# Nanobody design against a DUF3168 domain-containing protein

The target is a DUF3168 domain-containing protein, or possibly one domain of it. The site considered here is a group of strands and their neighboring loops.

Target sequence: MLLSEVREYLKTKIECPQWYIGKIDATKEQCIGIYSIRGPRNHIALGGLENTSYSTKAISILVHWGKNANIAEQKAQEVFNVLFGQDAVIGGKRVIDFKMITTEPIGVGTDKNNIYEYVIEVNIIHER

Starting nanobody (VHH) sequence: QVQLQESGGGLVQAGGSLRLSCAASRSILLFFNMNWYRQPPGMQRELVATISRDGDTNYADSVKGRFTISRDRARNTVYLQMNSLKPEDTGVYYCNAESDTDWFGGEDQYWGQGTQVTVSS

Structure prediction before any mutation:
């Protein structure tokens, strides 16, 4: 599963002026960055290779969202909510589960431009 | 539970190079300010290099031009490239993540266990 496929899925659910892969442009007042991280090793399902059915894509999402703390938190919660407990198809693969590693969006303060930032960690368990 | 783990230390001759790595068990730590400290034998721990959450870098005067800090959020890793090493660079090198705000119960800093660097003359 590619980060670009995750981005395209999120774009269908979330209004955001600018999306980034593996970075952000911090001069934007509102943007979302998506980062690949190390996840668990792939699991072979019981019943052998023909029934090996899922992989994990581990990601972090950085929500960089303006100078109002409440608006930024609400946006971060919106992003969390389009994952947690939701059914999805990403890159033509069925998502089995969004395993939220963070139980809520985590505020990491403001950057040098006083823009509020939140981080969401999730493992996307999906069909191969 | 280890949150930050340093590696890449060892014994090296003066004038040599080492690259230290700091692996984070949680990717969120790479969105904090990240620092390298060192503790020379019998001395207090001292700041060596910083990389802010925004990518701004700063160095101790003793290492400017020789050391480079970098961060790879996609690999959950912070690096310290150490060139032109001197015996005075000998010590235990620690990785540190520093939060500007409360999160997850109020921890402000995270420390690795350290990696030994020994520079022989």
């Amino acid at each position: 599963m590619l980060l670009s496929e995750v981005r395209e899925y999120l774009k269908t659910k979330i209004e955001c002026p600018q999306w980034y892969i593996g970075k952000i442009d911090a001069t934007k007042e509102q943007c979302i960055g998506i980062y690949s991280i190390r996840g668990p090793r792939n699991h072979i399902a019981l019943g052998g290779l023909e029934n090996t059915s899922y992989s994990t894509k581990a990601i972090s999402i950085l929500v960089h969202w303006g100078k109002n703390a409440n608006i930024a938190e609400q946006k971060a919660q919106e992003v969390f909510n389009v994952l947690f407990g939701q059914d999805a198809v990403i890159g033509g693969k069925r998502v089995i589960d969004f395993k939220m590693i963070t139980t809520e969006p985590i505020g990491v303060g403001t950057d040098k431009n006083n823009i509020y930032e939140y981080v969401i960690e999730v493992n996307i368990i999906h069909e191969r | 539970q280890v949150q930050l783990q340093e590696s890449g230390g060892g014994l090296v001759q003066a004038g040599g190079s080492l690259r230290l790595s700091c692996a984070a068990s949680r990717s969120i730590l790479l969105f904090f300010n990240m620092n390298w400290y060192r503790q020379p034998p019998g001395m207090q721990r001292e700041l060596v290099a910083t990389i802010s959450r925004d990518g701004d870098t700063n160095y101790a005067d003793s290492v400017k031009g020789r050391f480079t800090i970098s961060r790879d959020r996609a690999r959950n890793t912070v690096y310290l490239q150490m060139n032109s090493l001197k015996p005075e660079d000998t010590g235990v090198y620690y990785c540190n993540a520093e939060s500007d705000t409360d999160w997850f119960g109020g921890e402000d800093q995270y420390w690795g266990q350290g990696t030994q660097v020994t520079v022989s003359s």

All structures and binding effects here are computed, and none was measured in an experiment. Residues are numbered sequentially along each chain, not by an antibody scheme. Each round changes the baseline, the best nanobody so far. The first baseline is the starting design, which has no reliably predicted position on the target, so its contacts are unknown.

## Round 1

Q: What does Asp54Leu, which swaps an acid in CDR2 for a hydrophobic side chain, do?

A: Computed binding goes down, and the baseline stays. The variant's position is also uncertain, so no contact explains the drop.

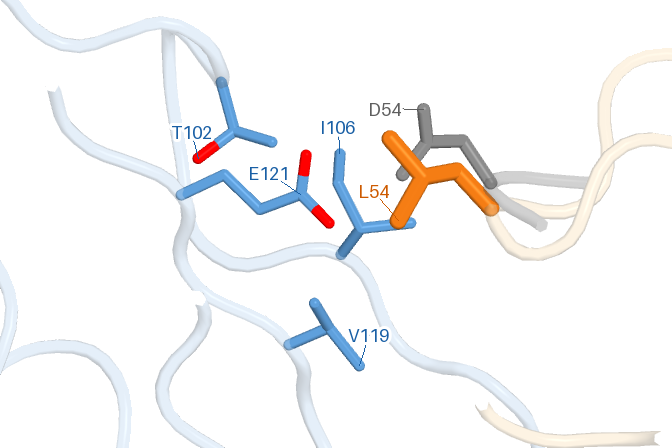
Asp54Leu with target Thr102, Ile106, Val119 and Glu121, showing the old side chain in gray, the new one in orange and target residues in blue. In every panel, a dashed line is a polar contact in that particular model; the text counts only contacts that most of the models share.

## Round 2

Q: How does Phe31Met in CDR1 fare alongside Thr101Ala in CDR3?

A: The pair is predicted to be deleterious and is dropped. It removes a ring and a hydroxyl, but without a dependable pose neither loss can be blamed.

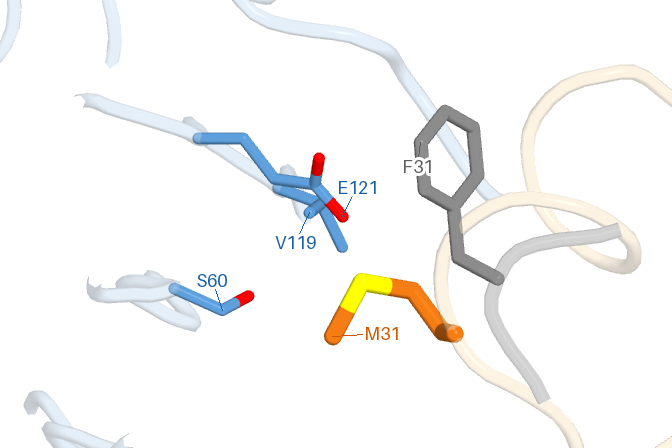
Phe31Met with target Ser60, Val119 and Glu121.

## Round 3

Q: What follows from Phe31Leu, Asp54Glu and Asp100Asn, one change in each CDR?

A: Predicted binding is weaker, so none is kept. The chemical steps are modest, and the model offers no trustworthy contacts to interpret.

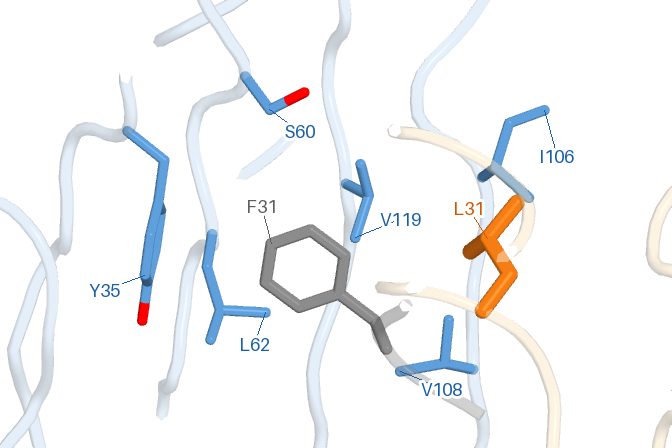
Phe31Leu with target Tyr35, Ser60, Leu62 and Val119.

## Round 4

Q: Ile28Met trades a branched CDR1 side chain for a flexible one. What is the effect?

A: It is predicted to be roughly neutral. The nanobody's placement remains unresolved, and the baseline keeps Ile28.

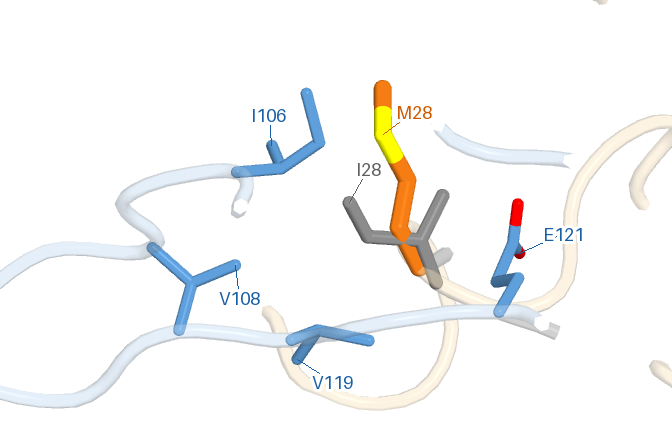
Ile28Met with target Ile106, Val108, Val119 and Glu121.

## Round 5

Q: What happens when Phe31Leu and Phe32Ile make two neighboring CDR1 aromatics aliphatic?

A: Computed binding goes down, and both rings stay. Hydrophobic character alone may not be enough here, though no reliable structure supports that reading.

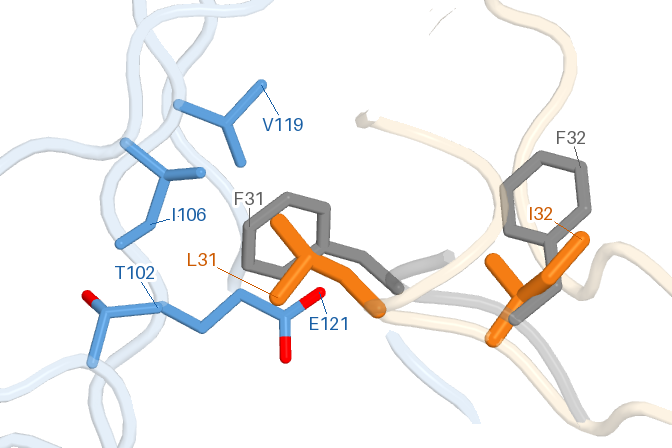
Phe31Leu and Phe32Ile with target Thr102, Ile106, Val119 and Glu121.

## Round 6

Q: Ile28Leu rearranges a branch in CDR1, while Asp56Ser removes a charge from CDR2. What results?

A: Weaker predicted binding leaves the baseline in place. The pose is still uncertain and the cause unclear.

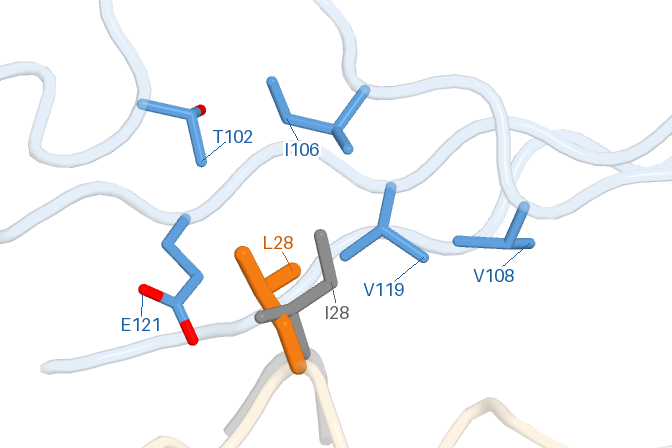
Ile28Leu with target Ile106, Val108, Val119 and Glu121.

## Round 7

Q: How do Arg26Pro, Ile28Met and Asp56Asn work together?

A: They are predicted to be deleterious and are discarded. Ile28Met was about neutral alone, which casts suspicion on the other changes, though there are no firm contacts to check.

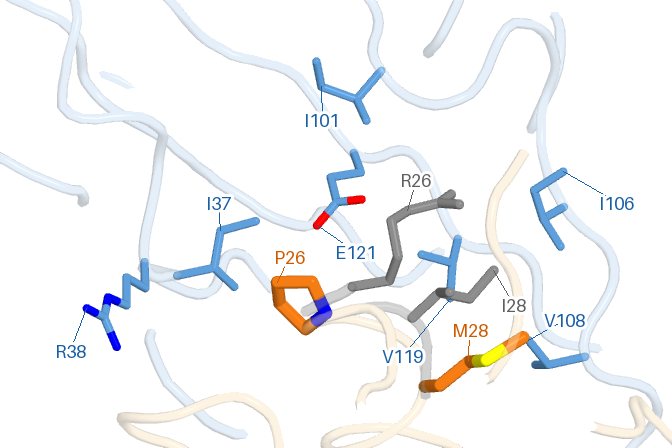
Arg26Pro and Ile28Met with target Ile37, Arg38, Ile101 and Glu121.

## Round 8

Q: Phe31Tyr adds a hydroxyl, Arg53Glu reverses a charge and Asp56Tyr introduces a ring. Which way does computed binding move?

A: It goes down, so the baseline stands. With no settled pose, the three effects cannot be separated.

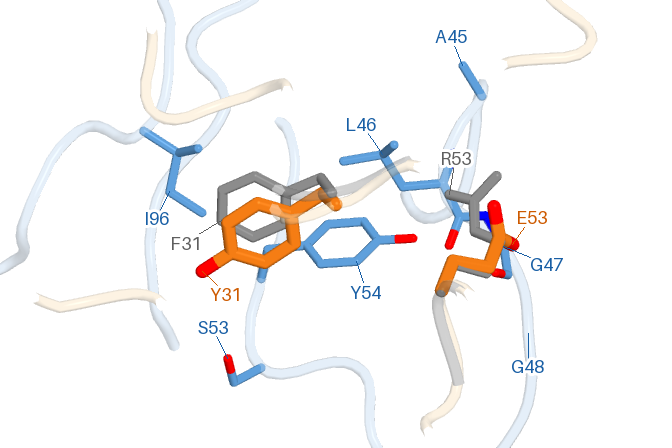
Phe31Tyr and Arg53Glu with target Leu46, Tyr54 and Ile96.

## Round 9

Q: What comes of placing small, neutral polar residues in CDR1 and CDR3 with Phe31Asn and Asp102Ser?

A: Predicted binding is weaker, and neither is adopted. The interface remains too uncertain to say why.

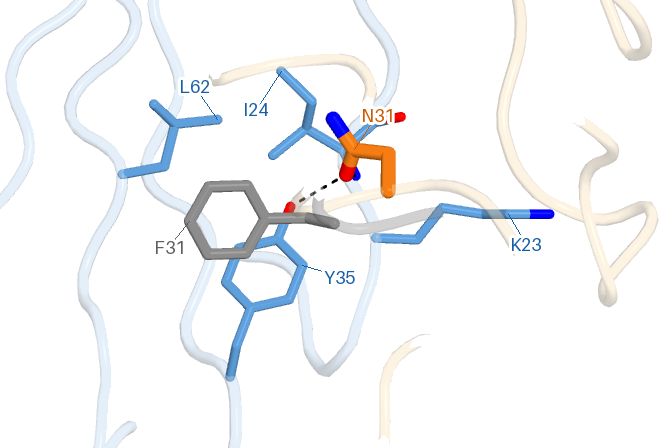
Phe31Asn with target Lys23, Ile24, Tyr35 and Leu62.

## Round 10

Q: What is the effect of Arg53Gly, which removes a long, positive CDR2 side chain?

A: This change is predicted to be deleterious, and Arg53 stays. No dependable pose shows whether lost charge, lost bulk or added flexibility is responsible.

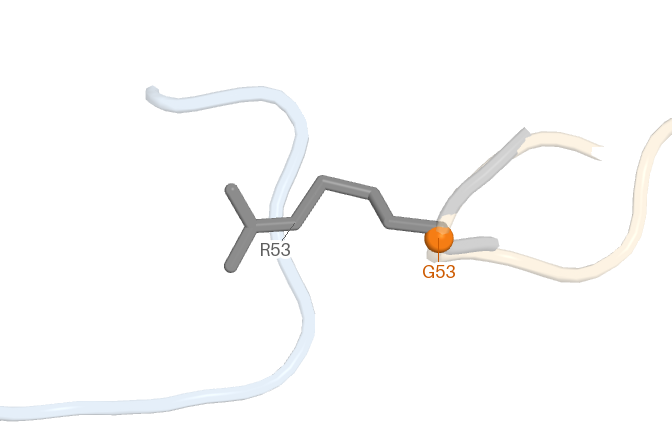
Arg53Gly, with no target residue near enough to be drawn.

## Round 11

Q: How does the nanobody respond to Ser27Leu and Phe31Tyr in CDR1 plus Asp56Thr in CDR2?

A: Computed binding goes down, and the set is left behind. Its uncertain placement offers no explanation.

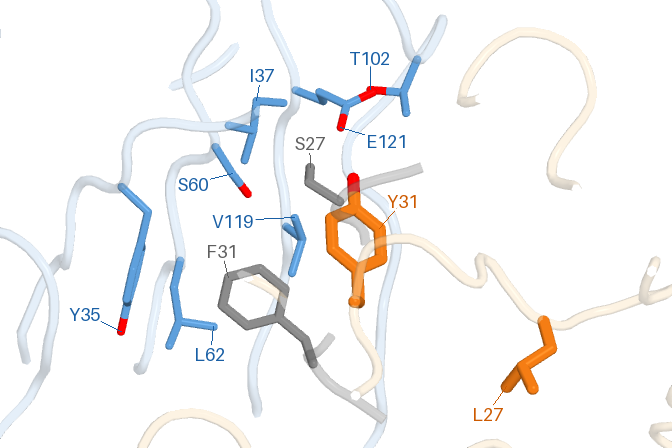
Phe31Tyr and Ser27Leu with target Tyr35, Ile37, Ser60 and Glu121.

## Round 12

Q: What does Phe104Leu, which shrinks a hydrophobic side chain in CDR3, do?

A: Predicted binding is stronger, and this variant becomes the baseline, now with a credible pose. Leu104 only grazes target Ile106, which hardly explains the gain. The smaller side chain may let the loops settle against the strands.

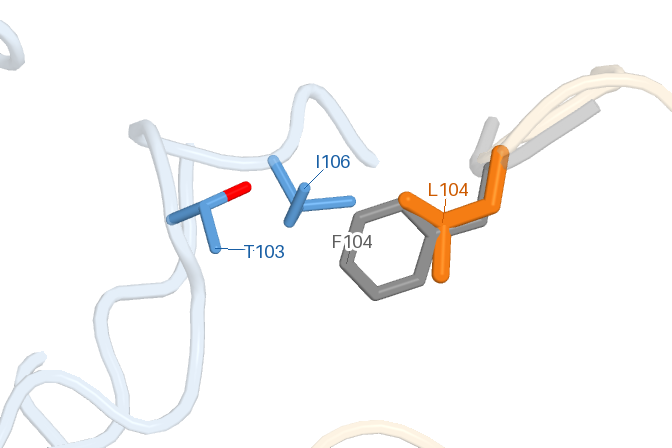
Phe104Leu with target Thr103 and Ile106.

## Round 13

Q: In CDR1, Ser27 lies against target Ile37 and hydrogen-bonds to target Ser60 and Glu121. Ile28 rests on target Ile106, Val108, Val119 and Glu121, and Phe31 on target Tyr35, Leu62 and Val119. What do Ser27Tyr, Ile28Val and Phe31Met do?

A: Computed binding goes down sharply, the pose becomes unreliable, and the baseline holds. Tyrosine may crowd the serine's polar niche, while valine and methionine may cover the hydrophobic patch less well. No single change can be blamed.

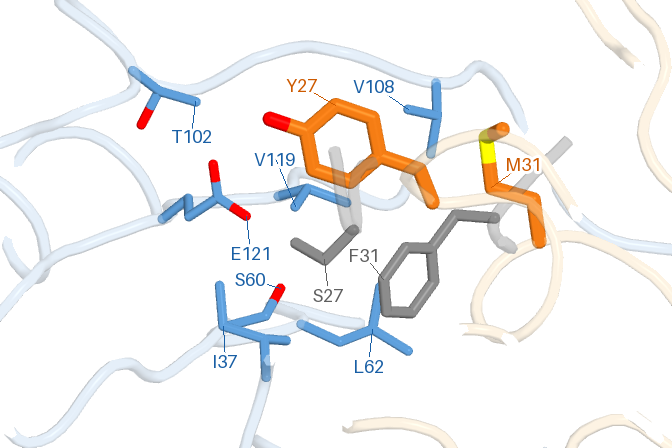
Ser27Tyr and Phe31Met with target Ile37, Ser60, Leu62, Val119 and Glu121.

## Round 14

Q: Phe32 in CDR1 sits against target Val108, and Thr101 in CDR3 just brushes target Gly107, Val108 and Gly109. What follows from Phe32Val and Thr101Val?

A: Predicted binding is much stronger, and both changes enter the baseline. Val32 still meets target Val108, while Val101 packs against target Val108 and Gly109. Swapping threonine's hydroxyl for a methyl probably suits this nonpolar stretch, though the changes are not tested separately.

Nearby, the nanobody's Ser99 and Arg53 gain hydrogen bonds to the target backbone at Val108 and Thr110, respectively. Arg53 shifts its packing from target Val108 to Asp111. Nanobody Asp54 stops packing against target Asp111, and Trp103 eases away from target Ile106.

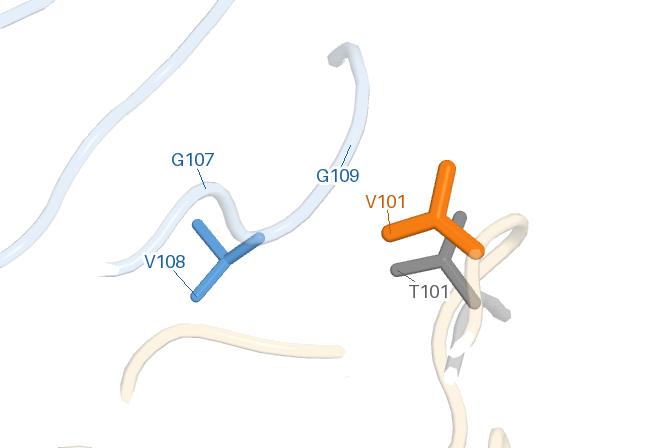
Thr101Val with target Gly107, Val108 and Gly109.

## Round 15

Q: Ile28 covers target Ile106, Val108, Val119 and Glu121, and Val32 meets target Val108. Trp103 in CDR3 only skims target Ile106, Gly107 and Val108. How do Ile28Phe, Val32Phe and Trp103Arg fare?

A: Together they are predicted to be beneficial and form the new baseline. Phe28 keeps the same partners, including a backbone hydrogen bond to target Glu121. The restored Phe32 rests on target Val108, which nanobody Phe31 now reaches too, while Arg103 just grazes target Gly107. The clustered rings may cover the hydrophobic patch more fully, but the credit belongs to the set.

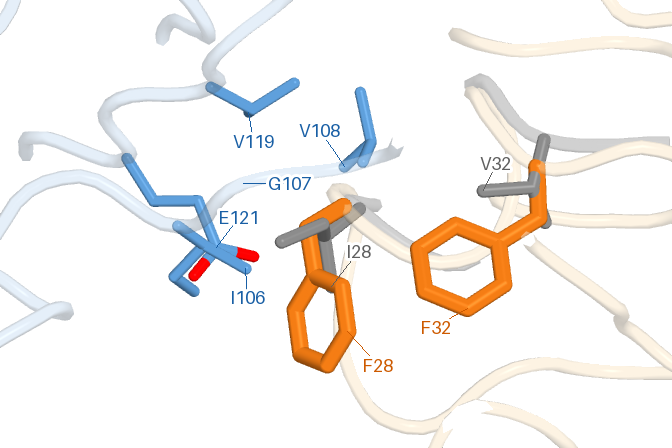
Ile28Phe and Val32Phe with target Ile106, Gly107, Val108, Val119 and Glu121.

## Round 16

Q: Phe32 leans on target Val108, and Asp100 in CDR3 hydrogen-bonds to the backbone and side chain of target Thr110. What is the effect of Phe32Arg and Asp100Tyr?

A: Computed binding goes down steeply, so both are rejected. Arg32 finds no lasting partner, and Tyr100 trades target Thr110 for packing and a backbone hydrogen bond at target Val108. The pose shifts: nanobody Phe28 leaves target Ile106 and Val119, and Ser27 loses a hydrogen bond to target Glu121. New CDR1 packing on target Tyr35 and Glu121 apparently cannot compensate. A charge beside the hydrophobic patch and the loss of a polar anchor may both contribute.

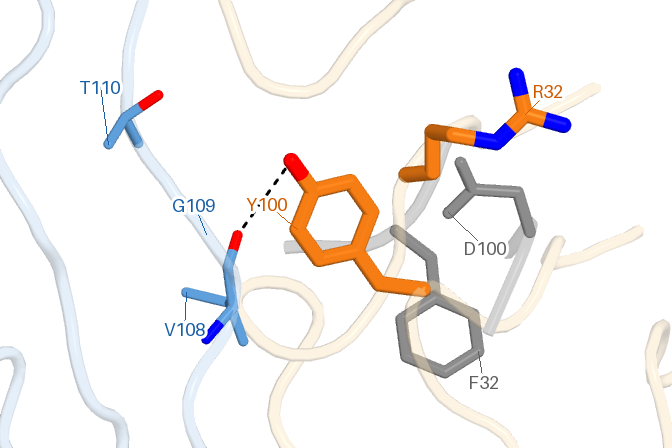
Asp100Tyr and Phe32Arg with target Val108, Gly109 and Thr110.

## Round 17

Q: Phe31 nestles among target Tyr35, Ser60, Leu62, Val108 and Val119. Arg53 forms a salt bridge with target Glu117 and hydrogen-bonds to the target backbone at Val108 and Thr110, while Asp100 also holds target Thr110. What do Phe31Asp, Arg53Gln and Asp100Ser do?

A: Predicted binding is far weaker, no reliable pose remains, and the baseline stays. Aspartate probably suits the hydrophobic patch poorly, glutamine cannot form the salt bridge, and serine may be too short to reach target Thr110. Their individual shares are unknown.

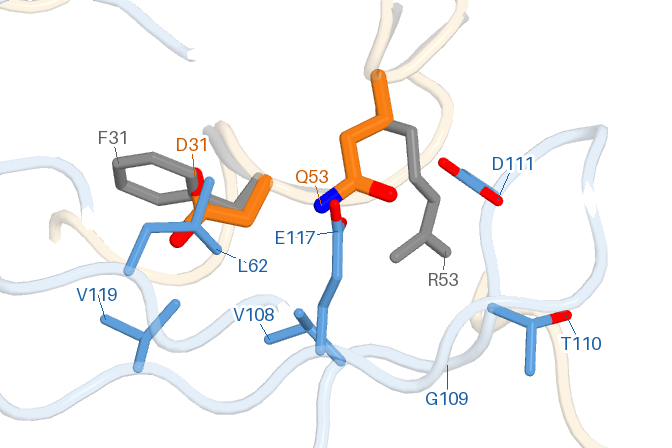
Arg53Gln and Phe31Asp with target Leu62, Val108, Thr110, Glu117 and Val119.

## The final design and what the target wants

The best design comes from round 15. It carries Ile28Phe, Thr101Val, Trp103Arg and Phe104Leu, and its predicted binding is far stronger than the start's, with a confidently modelled interface.

Final sequence: QVQLQESGGGLVQAGGSLRLSCAASRSFLLFFNMNWYRQPPGMQRELVATISRDGDTNYADSVKGRFTISRDRARNTVYLQMNSLKPEDTGVYYCNAESDVDRLGGEDQYWGQGTQVTVSS

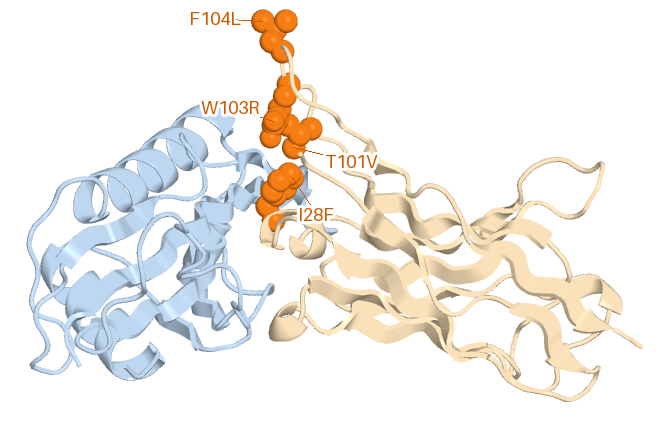
The whole final complex, with the target in pale blue, the nanobody in pale orange and side chains that differ from the start as orange spheres.

The predictions favor hydrophobic cover over target Tyr35, Leu62, Ile106, Val108 and Val119, supplied by nanobody Phe28, Phe31, Phe32 and Val101. Position 32 also accommodates valine. At nanobody position 104, leucine is favored over phenylalanine despite little direct contact.

Around this patch, the models favor matched polar groups. The small nanobody Ser27 hydrogen-bonds to target Ser60 and Glu121, while nanobody Ser99 and Asp100 hold the target's Val108 backbone and Thr110. Nanobody Arg26, Arg53 and Asp56 form salt bridges with target Glu121, Glu117 and Lys112, respectively.

The predictions argue against charge at nanobody positions 31 and 32, bulk at 27, and replacing Arg53 or Asp100. Every variant that replaces Phe31 also has weaker computed binding. Most of these warnings rest on combined changes, and only Arg53 is replaced on its own.